The binder, a nanobody, covers a mostly helical surface on the RNase III domain of Ribonuclease 3 from Caulobacter vibrioides. Nonpolar side chains fill the middle of this surface, with charged and polar ones around the rim.

Target sequence: VGDLERRIGHRFEDRELLERALTHASVGDGAKKVRDNEVLEFIGDRVLGLLAAEALAQRFPKAKEGELAPRLNALVSRETCARVARKAELGPALRLSASSSKIGGRETDSILAGATEALMAALYQDGG

Starting nanobody: EVQLVESGGGLVQAGGSLRLSCVASGITSLLIEMAWYRQPPGNERDWVATIILGEPFYADSVKGRFTVSRDNAKNTLYLQMNSLEPEDTATYYCWDRIRRIWGQGTLVTVSS

The predicted pose of the binder on its target:
């Protein structure tokens, strides 16, 4: 976890937020006490969407939404977010159930993409 | 602790080339969006290029002449500037959108 903070250049003041961002829903498996990253994924999807929309609008200032939306979807795809997670080595930092880990959950695109989104939300909330 | 430091600016003749570097100390991962801006003398900062999630975007005035890229091994963002024109004279700044950090800038002067 400390290595991750160094790699992303941010030391979390709210340590529980970081831990939550890295906790996949499989860990809870019905347990109400485990705060996983699902809500952070939801928020992070919007954060990445905002960043992508800003960048696209800046590049194509005269484009209409119908032209921008497909470009946004391609830019922030699940595959792209999973690639970001792999470059950041998020897989080893994730908290998964033993069963999910055994079937390769740390290398699964959907889990990795979700982790990217959750971490983006956490970074946004902790550091602005 | 986290800093962006630009280098590579200088005086160059019109038609020439320069490569600017931006070293991001303390950041090696989750570099979602980084950009180059420039501020001509006496003017506001203008957007030049962005790399977001691995995809480069360019302002129309520099498209085809400038290339933004990133060397992960060196933790460095580059701006390759070719076919420079006097209108490209400006202080060039590196920007990390997520962390909202600006570099100090590097001056590029293009003489005719």
């Amino acid at each position: 976890v400390g290595d991750l903070e160094r790699r992303i250049g941010h030391r979390f003041e709210d340590r529980e937020l970081l831990e939550r961002a890295l906790t996949h829903a499989s860990v809870g498996d019905g347990a109400k006490k485990v705060r996983d990253n699902e809500v952070l994924e939801f928020i992070g999807d919007r954060v990445l969407g905002l960043l992508a929309a800003e960048a696209l609008a800046q590049r194509f200032p005269k484009a209409k939404e119908g032209e921008l939306a497909p470009r946004l979807n391609a830019l922030v795809s699940r595959e792209t977010c999973a690639r970001v997670a792999r470059k950041a080595e998020l897989g080893p930092a994730l908290r998964l159930s033993a069963s999910s880990s055994k079937i390769g959950g740390r290398e699964t695109d959907s889990i990795l993409a979700g982790a990217t989104e959750a971490l983006m939300a956490a970074l946004y909330q902790d550091g602005g | 602790e986290v800093q962006l430091v630009e280098s590579g600016g200088g005086l160059v003749q019109a038609g020439g080339s320069l490569r600017l570097s931006c070293v991001a100390s303390g950041i090696t991962s989750l570099l979602i969006e980084m950009a180059w801006y420039r501020q001509p003398p006496g003017n506001e900062r203008d957007w030049v290029a962005t790399i977001i999630l691995g995809e480069p975007f360019y302002a129309d005035s520099v498209k085809g002449r400038f290339t933004v890229s990133r060397d992960n091994a060196k933790n460095t963002l580059y701006l390759q500037m070719n076919s420079l024109e006097p209108e490209d004279t400006a202080t060039y700044y590196c920007w990390d959108r997520i962390r909202r950090i600006w570099g100090q800038g590097t001056l590029v002067t293009v003489s005719s």

Each chain is numbered sequentially, without an antibody numbering scheme. All structures and binding effects here are computed and would need testing by experiment. Substitutions are always in the binder, and each mutant is compared with the parent, the best design so far.

## Mutant 1: S29D/I32F

In CDR1, Ser29 makes a backbone hydrogen bond with target Arg7 and touches Ala88, while Ile32 meets target Val84 and Met120. The mutant scores far below the parent. Its placement is uncertain, and either the added charge or the larger ring could be responsible.

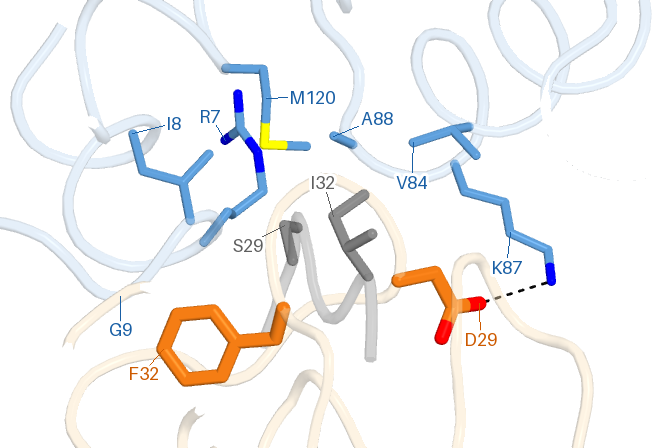
S29D/I32F near target Arg7, Val84, Ala88 and Met120, with old side chains gray, new ones orange and target residues blue. Throughout, dashed lines are the polar contacts of just the one model drawn; only those that persist from model to model count as bonds in the text.

## Mutant 2: F57D

Phe57 in CDR2 lies against target Leu56, Arg59 and Leu75. Aspartate here is predicted to destabilize the complex greatly. No reliable binding mode emerges, but a short, charged side chain is probably a poor cover for two leucines, even with an arginine nearby.

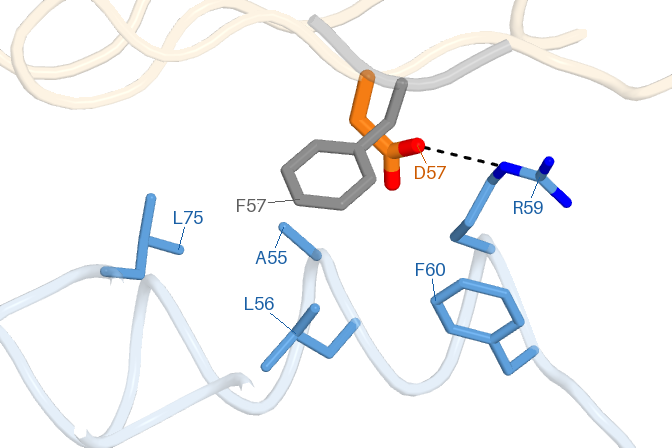
F57D near target Leu56, Arg59 and Leu75.

## Mutant 3: S29E/L53I

Ser29 borders target Arg7 and Ala88, and CDR2's Leu53 contacts target Leu75, Val76 and Thr80. This pair falls far below the parent, with no dependable geometry. The acid or isoleucine's different branching may be at fault.

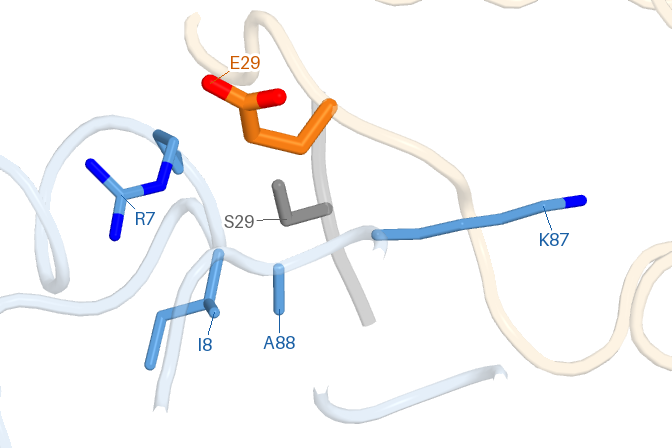
S29E, overlaid on the parent's pose, near target Arg7 and Ala88.

## Mutant 4: S29R/L30I

Ser29 changes along with its neighbor Leu30, which touches target Ile8, Leu119 and Met120. The mutant scores below the parent and cannot be placed with confidence. Isoleucine may fit that nonpolar patch less well, though this pair alone cannot separate the two effects.

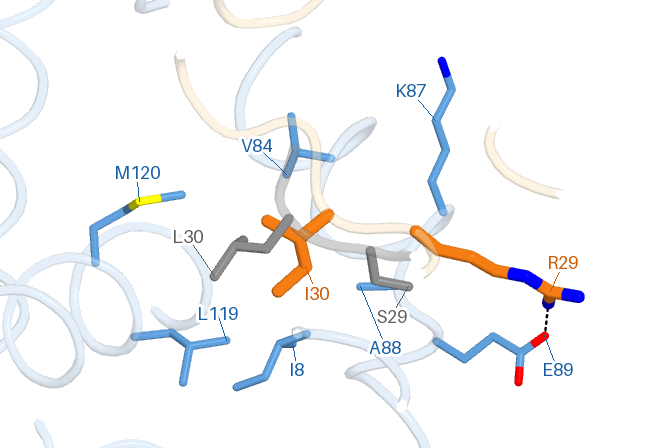
S29R/L30I near target Ile8, Ala88, Leu119 and Met120.

## Mutant 5: T50F/I52V

In CDR2, Thr50 only grazes target Gln58, whereas Ile52 sits among target Leu51, Ala55 and Leu75. Together the substitutions are predicted to destabilize the complex. The structure is unresolved, so crowding by phenylalanine and lost contact from the shorter valine both remain possible.

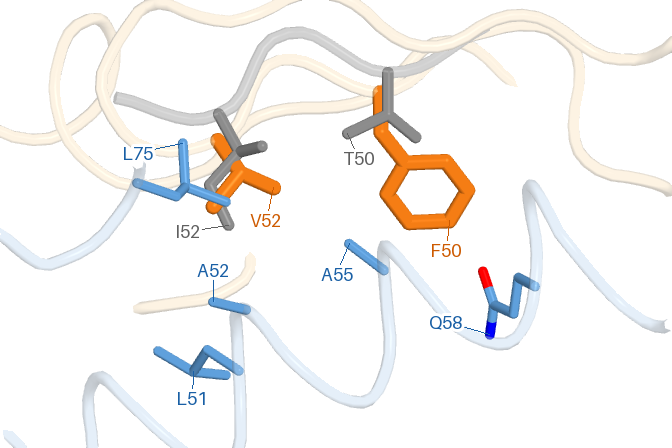
T50F/I52V near target Leu51, Ala55, Gln58 and Leu75.

## Mutant 6: T50D

Thr50, with its marginal contact to target Gln58, now changes alone. The result scores far below the parent, and its docking is uncertain. So small a contact does not explain the loss; threonine may help support CDR2 itself.

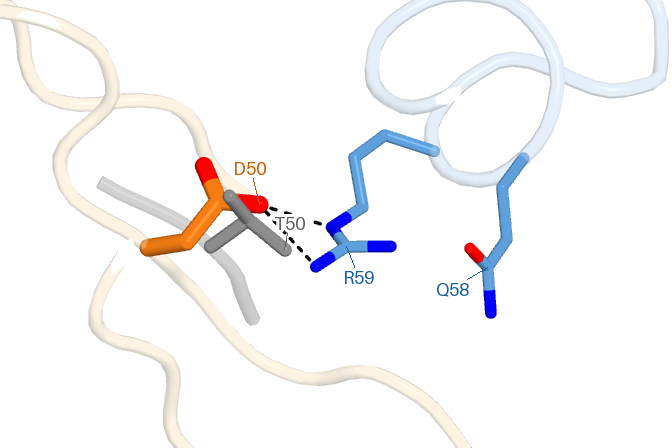
T50D near target Gln58 and Arg59.

## Mutant 7: L53A

Leu53 spans target Leu75, Val76 and Thr80. Trimming it to alanine is predicted to destabilize the complex severely. There is no trustworthy model of the mutant, but a methyl group probably cannot cover the surface that leucine does.

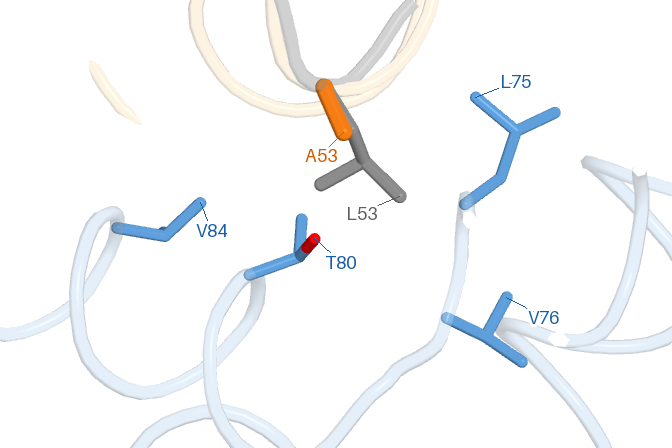
L53A near target Leu75, Val76 and Thr80.

## Mutant 8: E55K

Glu55 in CDR2 rests against target Leu75 and has no salt bridge across the interface. The charge reversal scores far below the parent and leaves the binder's position unclear. The lone nonpolar contact offers no obvious reason.

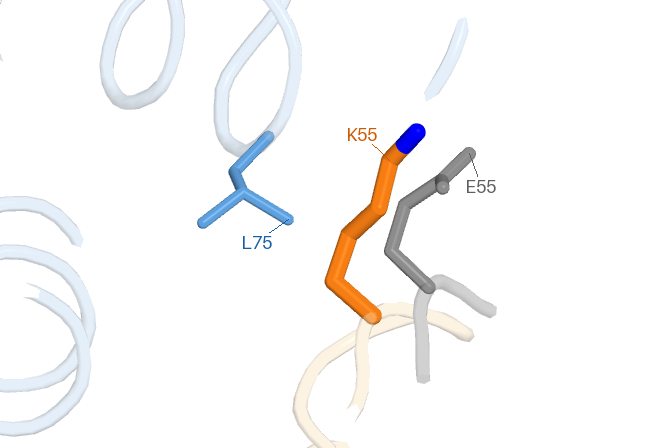
E55K near target Leu75.

## Mutant 9: S29R

Ser29, beside target Arg7 and Ala88, changes alone. The mutant scores level with the parent, which is retained. Arg29 keeps the backbone bond to Arg7 and adds a salt bridge to target Glu89, while binder Leu30 loses Met120, so the effects may cancel. This tolerance points to L30I, alone or in combination, as the problem in mutant 4.

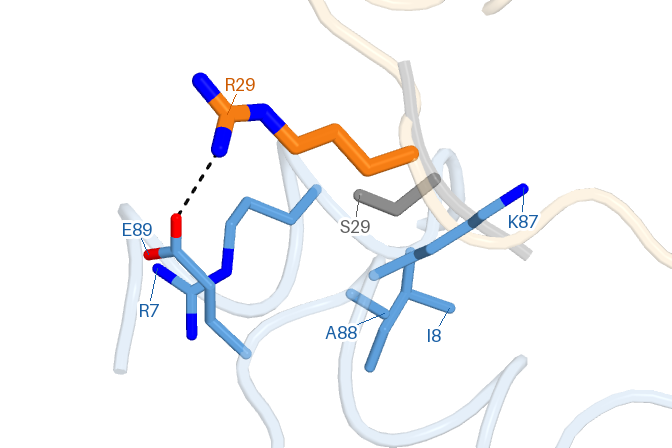
S29R near target Arg7, Ala88 and Glu89.

## Mutant 10: T28D/R97N

CDR1's Thr28 hydrogen-bonds to the backbone of target Arg7, and CDR3's Arg97 touches target Leu51 and pairs with Glu54. A large destabilization is predicted, with no convincing arrangement of the chains. Asparagine cannot keep the salt bridge, but the new aspartate may also contribute.

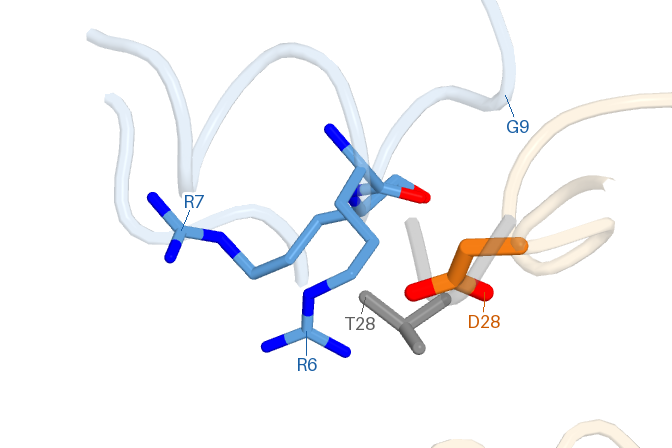
T28D near target Arg6, Arg7 and Gly9.

## Mutant 11: R99K

Arg99 in CDR3 donates a hydrogen bond to the backbone of target Ile8. Lysine is predicted to stabilize the complex, and this mutant becomes the parent.

Lys99 bonds instead to target His10 and the Gly9 backbone. CDR1 also rearranges: Ile27 takes over Thr28's backbone bond to Arg7, Thr28 meets Ile8, and binder Val2 leaves Gly9. The smaller amine may suit this loop better and let CDR1 settle beside it.

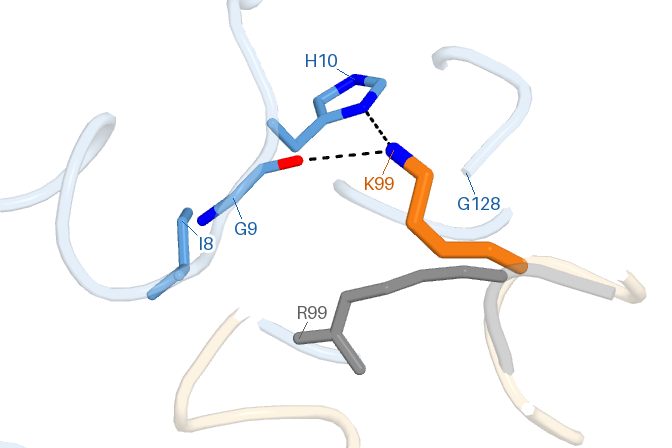
R99K near target Ile8, Gly9 and His10.

## Mutant 12: L31F

In the new parent, CDR1's Leu31 contacts target Val84, Lys87 and Ala88. With phenylalanine the design scores far lower and has no well-defined placement. A rigid ring may be too bulky against this helix.

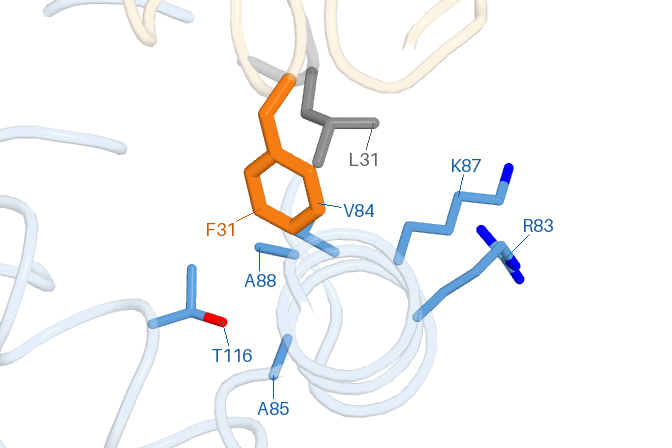
L31F, overlaid on the parent's pose, near target Val84, Lys87 and Ala88.

## Mutant 13: I52F/E55V

Ile52 touches target Leu51, Ala52, Ala55 and Leu75, and Glu55 shares Leu75. Predicted stability is essentially unchanged, so the parent stays. Phe52 trades Ala55 for Val76, and Val55 still meets Leu75, which gains binder Phe57 but loses Leu53. The nonpolar contacts seem redistributed more than extended.

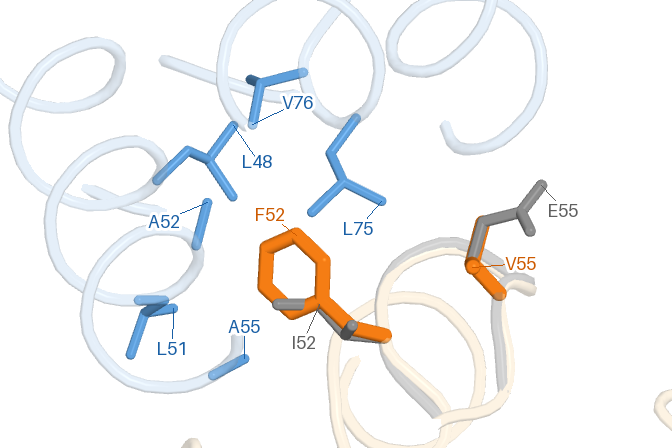
I52F/E55V near target Leu51, Ala52, Leu75 and Val76.

## Mutant 14: E55V

Glu55, next to target Leu75, is replaced with Ile52 left intact. This mutant scores far below the parent, and its binding mode is undetermined. Phe52 therefore appears to compensate for Val55 in mutant 13, although the contacts do not show why glutamate matters.

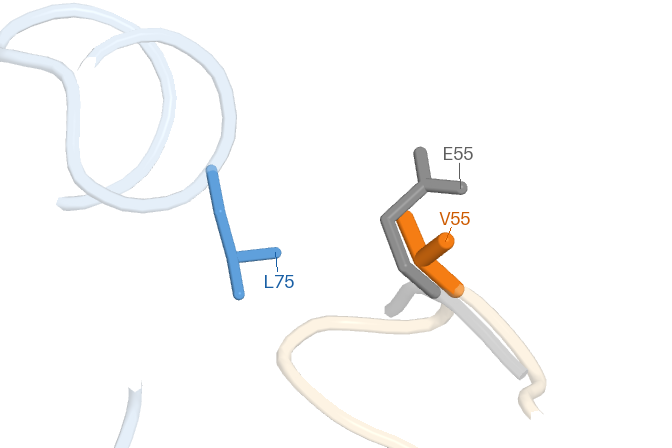
E55V, overlaid on the parent's pose, near target Leu75.

## Mutant 15: I32Y/E33R

Ile32 now contacts target Leu48, Val84 and Met120, while Glu33 merely brushes target Leu51 and Ala55. The pair is predicted to destabilize the complex substantially.

Arg33 lies along Leu51 and Ala55 and bonds to target Glu54 and Gln58. Tyr32, however, leaves isoleucine's partners for target Leu123, binder Ile52 loses Leu75, and Lys99 loses Gly9. The new polar bonds apparently cannot offset the disturbed packing, though neither substitution is isolated.

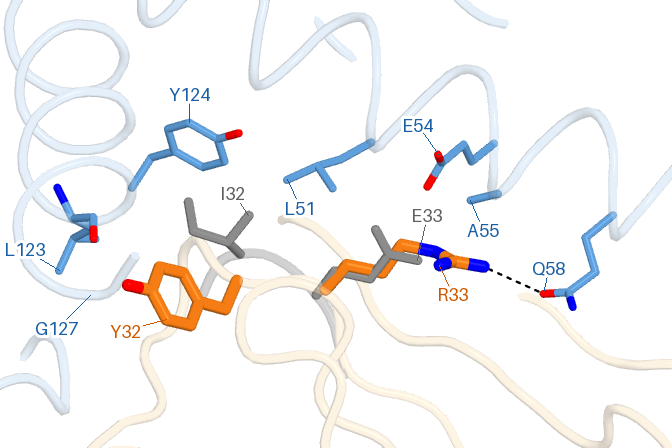
I32Y/E33R near target Leu51, Glu54, Gln58 and Leu123, with the parent overlaid on the mutant's pose.

## Mutant 16: E33F/F57L

Glu33 has only faint contact with target Leu51 and Ala55, and Phe57 lies against target Leu56 and Arg59. The mutant scores above the parent and replaces it, keeping R99K.

Phe33 makes full contact with Leu51 and Ala55, and Leu57 meets Ala55 and Arg59, while binder Ile98 loses Met120. A ring plausibly suits this nonpolar helix face better than a carboxylate, and leucine, unlike aspartate, keeps position 57 hydrophobic. Neither can be credited separately.

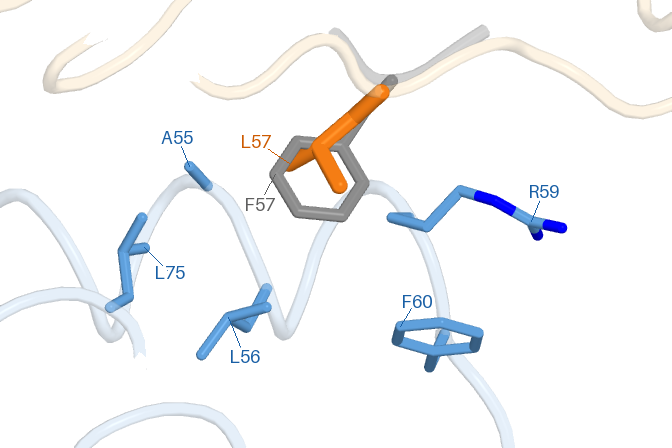
F57L near target Ala55, Leu56 and Arg59.

## Mutant 17: L30Y

Leu30 has no persistent target contact in this parent. Tyrosine scores below it and finds no steady partner either. Binder Ile27 loses Ala88 and Leu53 loses Leu75, although Ile98 regains Met120. As perhaps with L30I, the cost may come from altering how CDR1 sits.

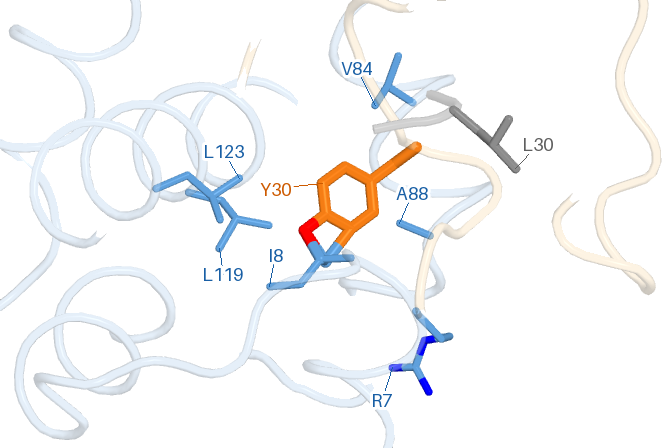
L30Y near target Ile8, Val84 and Leu119, with the parent overlaid on the mutant's pose.

## Mutant 18: L31E

Leu31 covers target Val84, Lys87 and Ala88. Glutamate is predicted to destabilize the complex, so the parent stands. Glu31 only skims Lys87, without a salt bridge, and binder Ile27 loses Arg7 and Ala88 despite added contacts from Leu53 and Ile98. Together with L31F, this suggests that a medium-sized aliphatic side chain anchors CDR1 here.

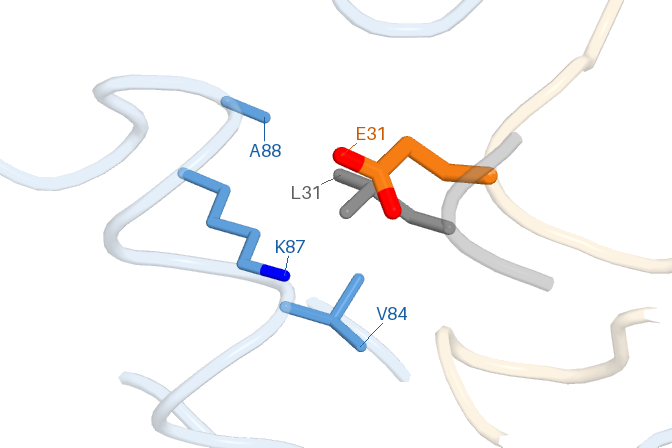
L31E near target Val84, Lys87 and Ala88.

## What the predictions favor

The best design is mutant 16, carrying E33F/F57L/R99K. It scores far above the starting nanobody, and its modelled interface is moderately confident.

Final sequence: EVQLVESGGGLVQAGGSLRLSCVASGITSLLIFMAWYRQPPGNERDWVATIILGEPLYADSVKGRFTVSRDNAKNTLYLQMNSLEPEDTATYYCWDRIKRIWGQGTLVTVSS

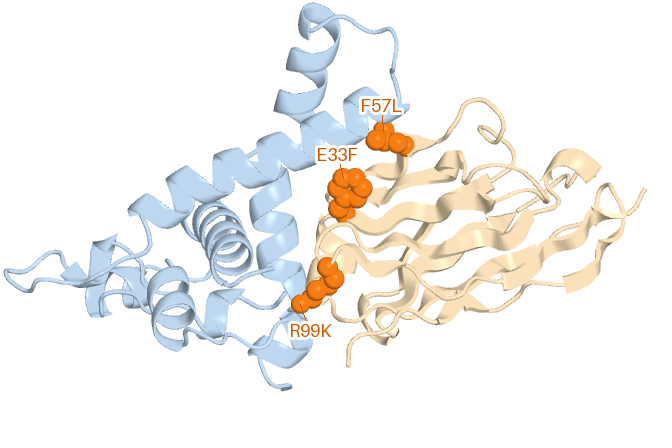
The final complex, with the target pale blue, the binder pale orange and side chains that differ from the start as orange spheres.

The predictions favor nonpolar side chains across the center. Binder Leu31 covers target Val84 and Ala88, Ile32 meets Leu48 and Met120, and Ile52 and Leu53 share the patch around Leu75. Phe33 and Leu57, favored as a pair, cover the helix bearing Leu51 and Ala55.

At the rim, the favored design has Lys99 bonding to target Gly9 and His10, and the Ile27 backbone bonding to Arg7. It retains salt bridges from Arg97 to target Glu54 and from Asp60 to Arg59, plus hydrogen bonds from framework Tyr37 and Trp47 to Gln58. Position 29 tolerates arginine without gain.

The predictions argue against acids at 31, 50 and 57, a ring at 31, tyrosine at 30, shortening Leu53, and replacing Glu55 alone with lysine or valine. Aromatics at 32 and acids at 29 are suspect, though tested only in pairs. Extra salt bridges appear worth little when nonpolar packing is lost along the way.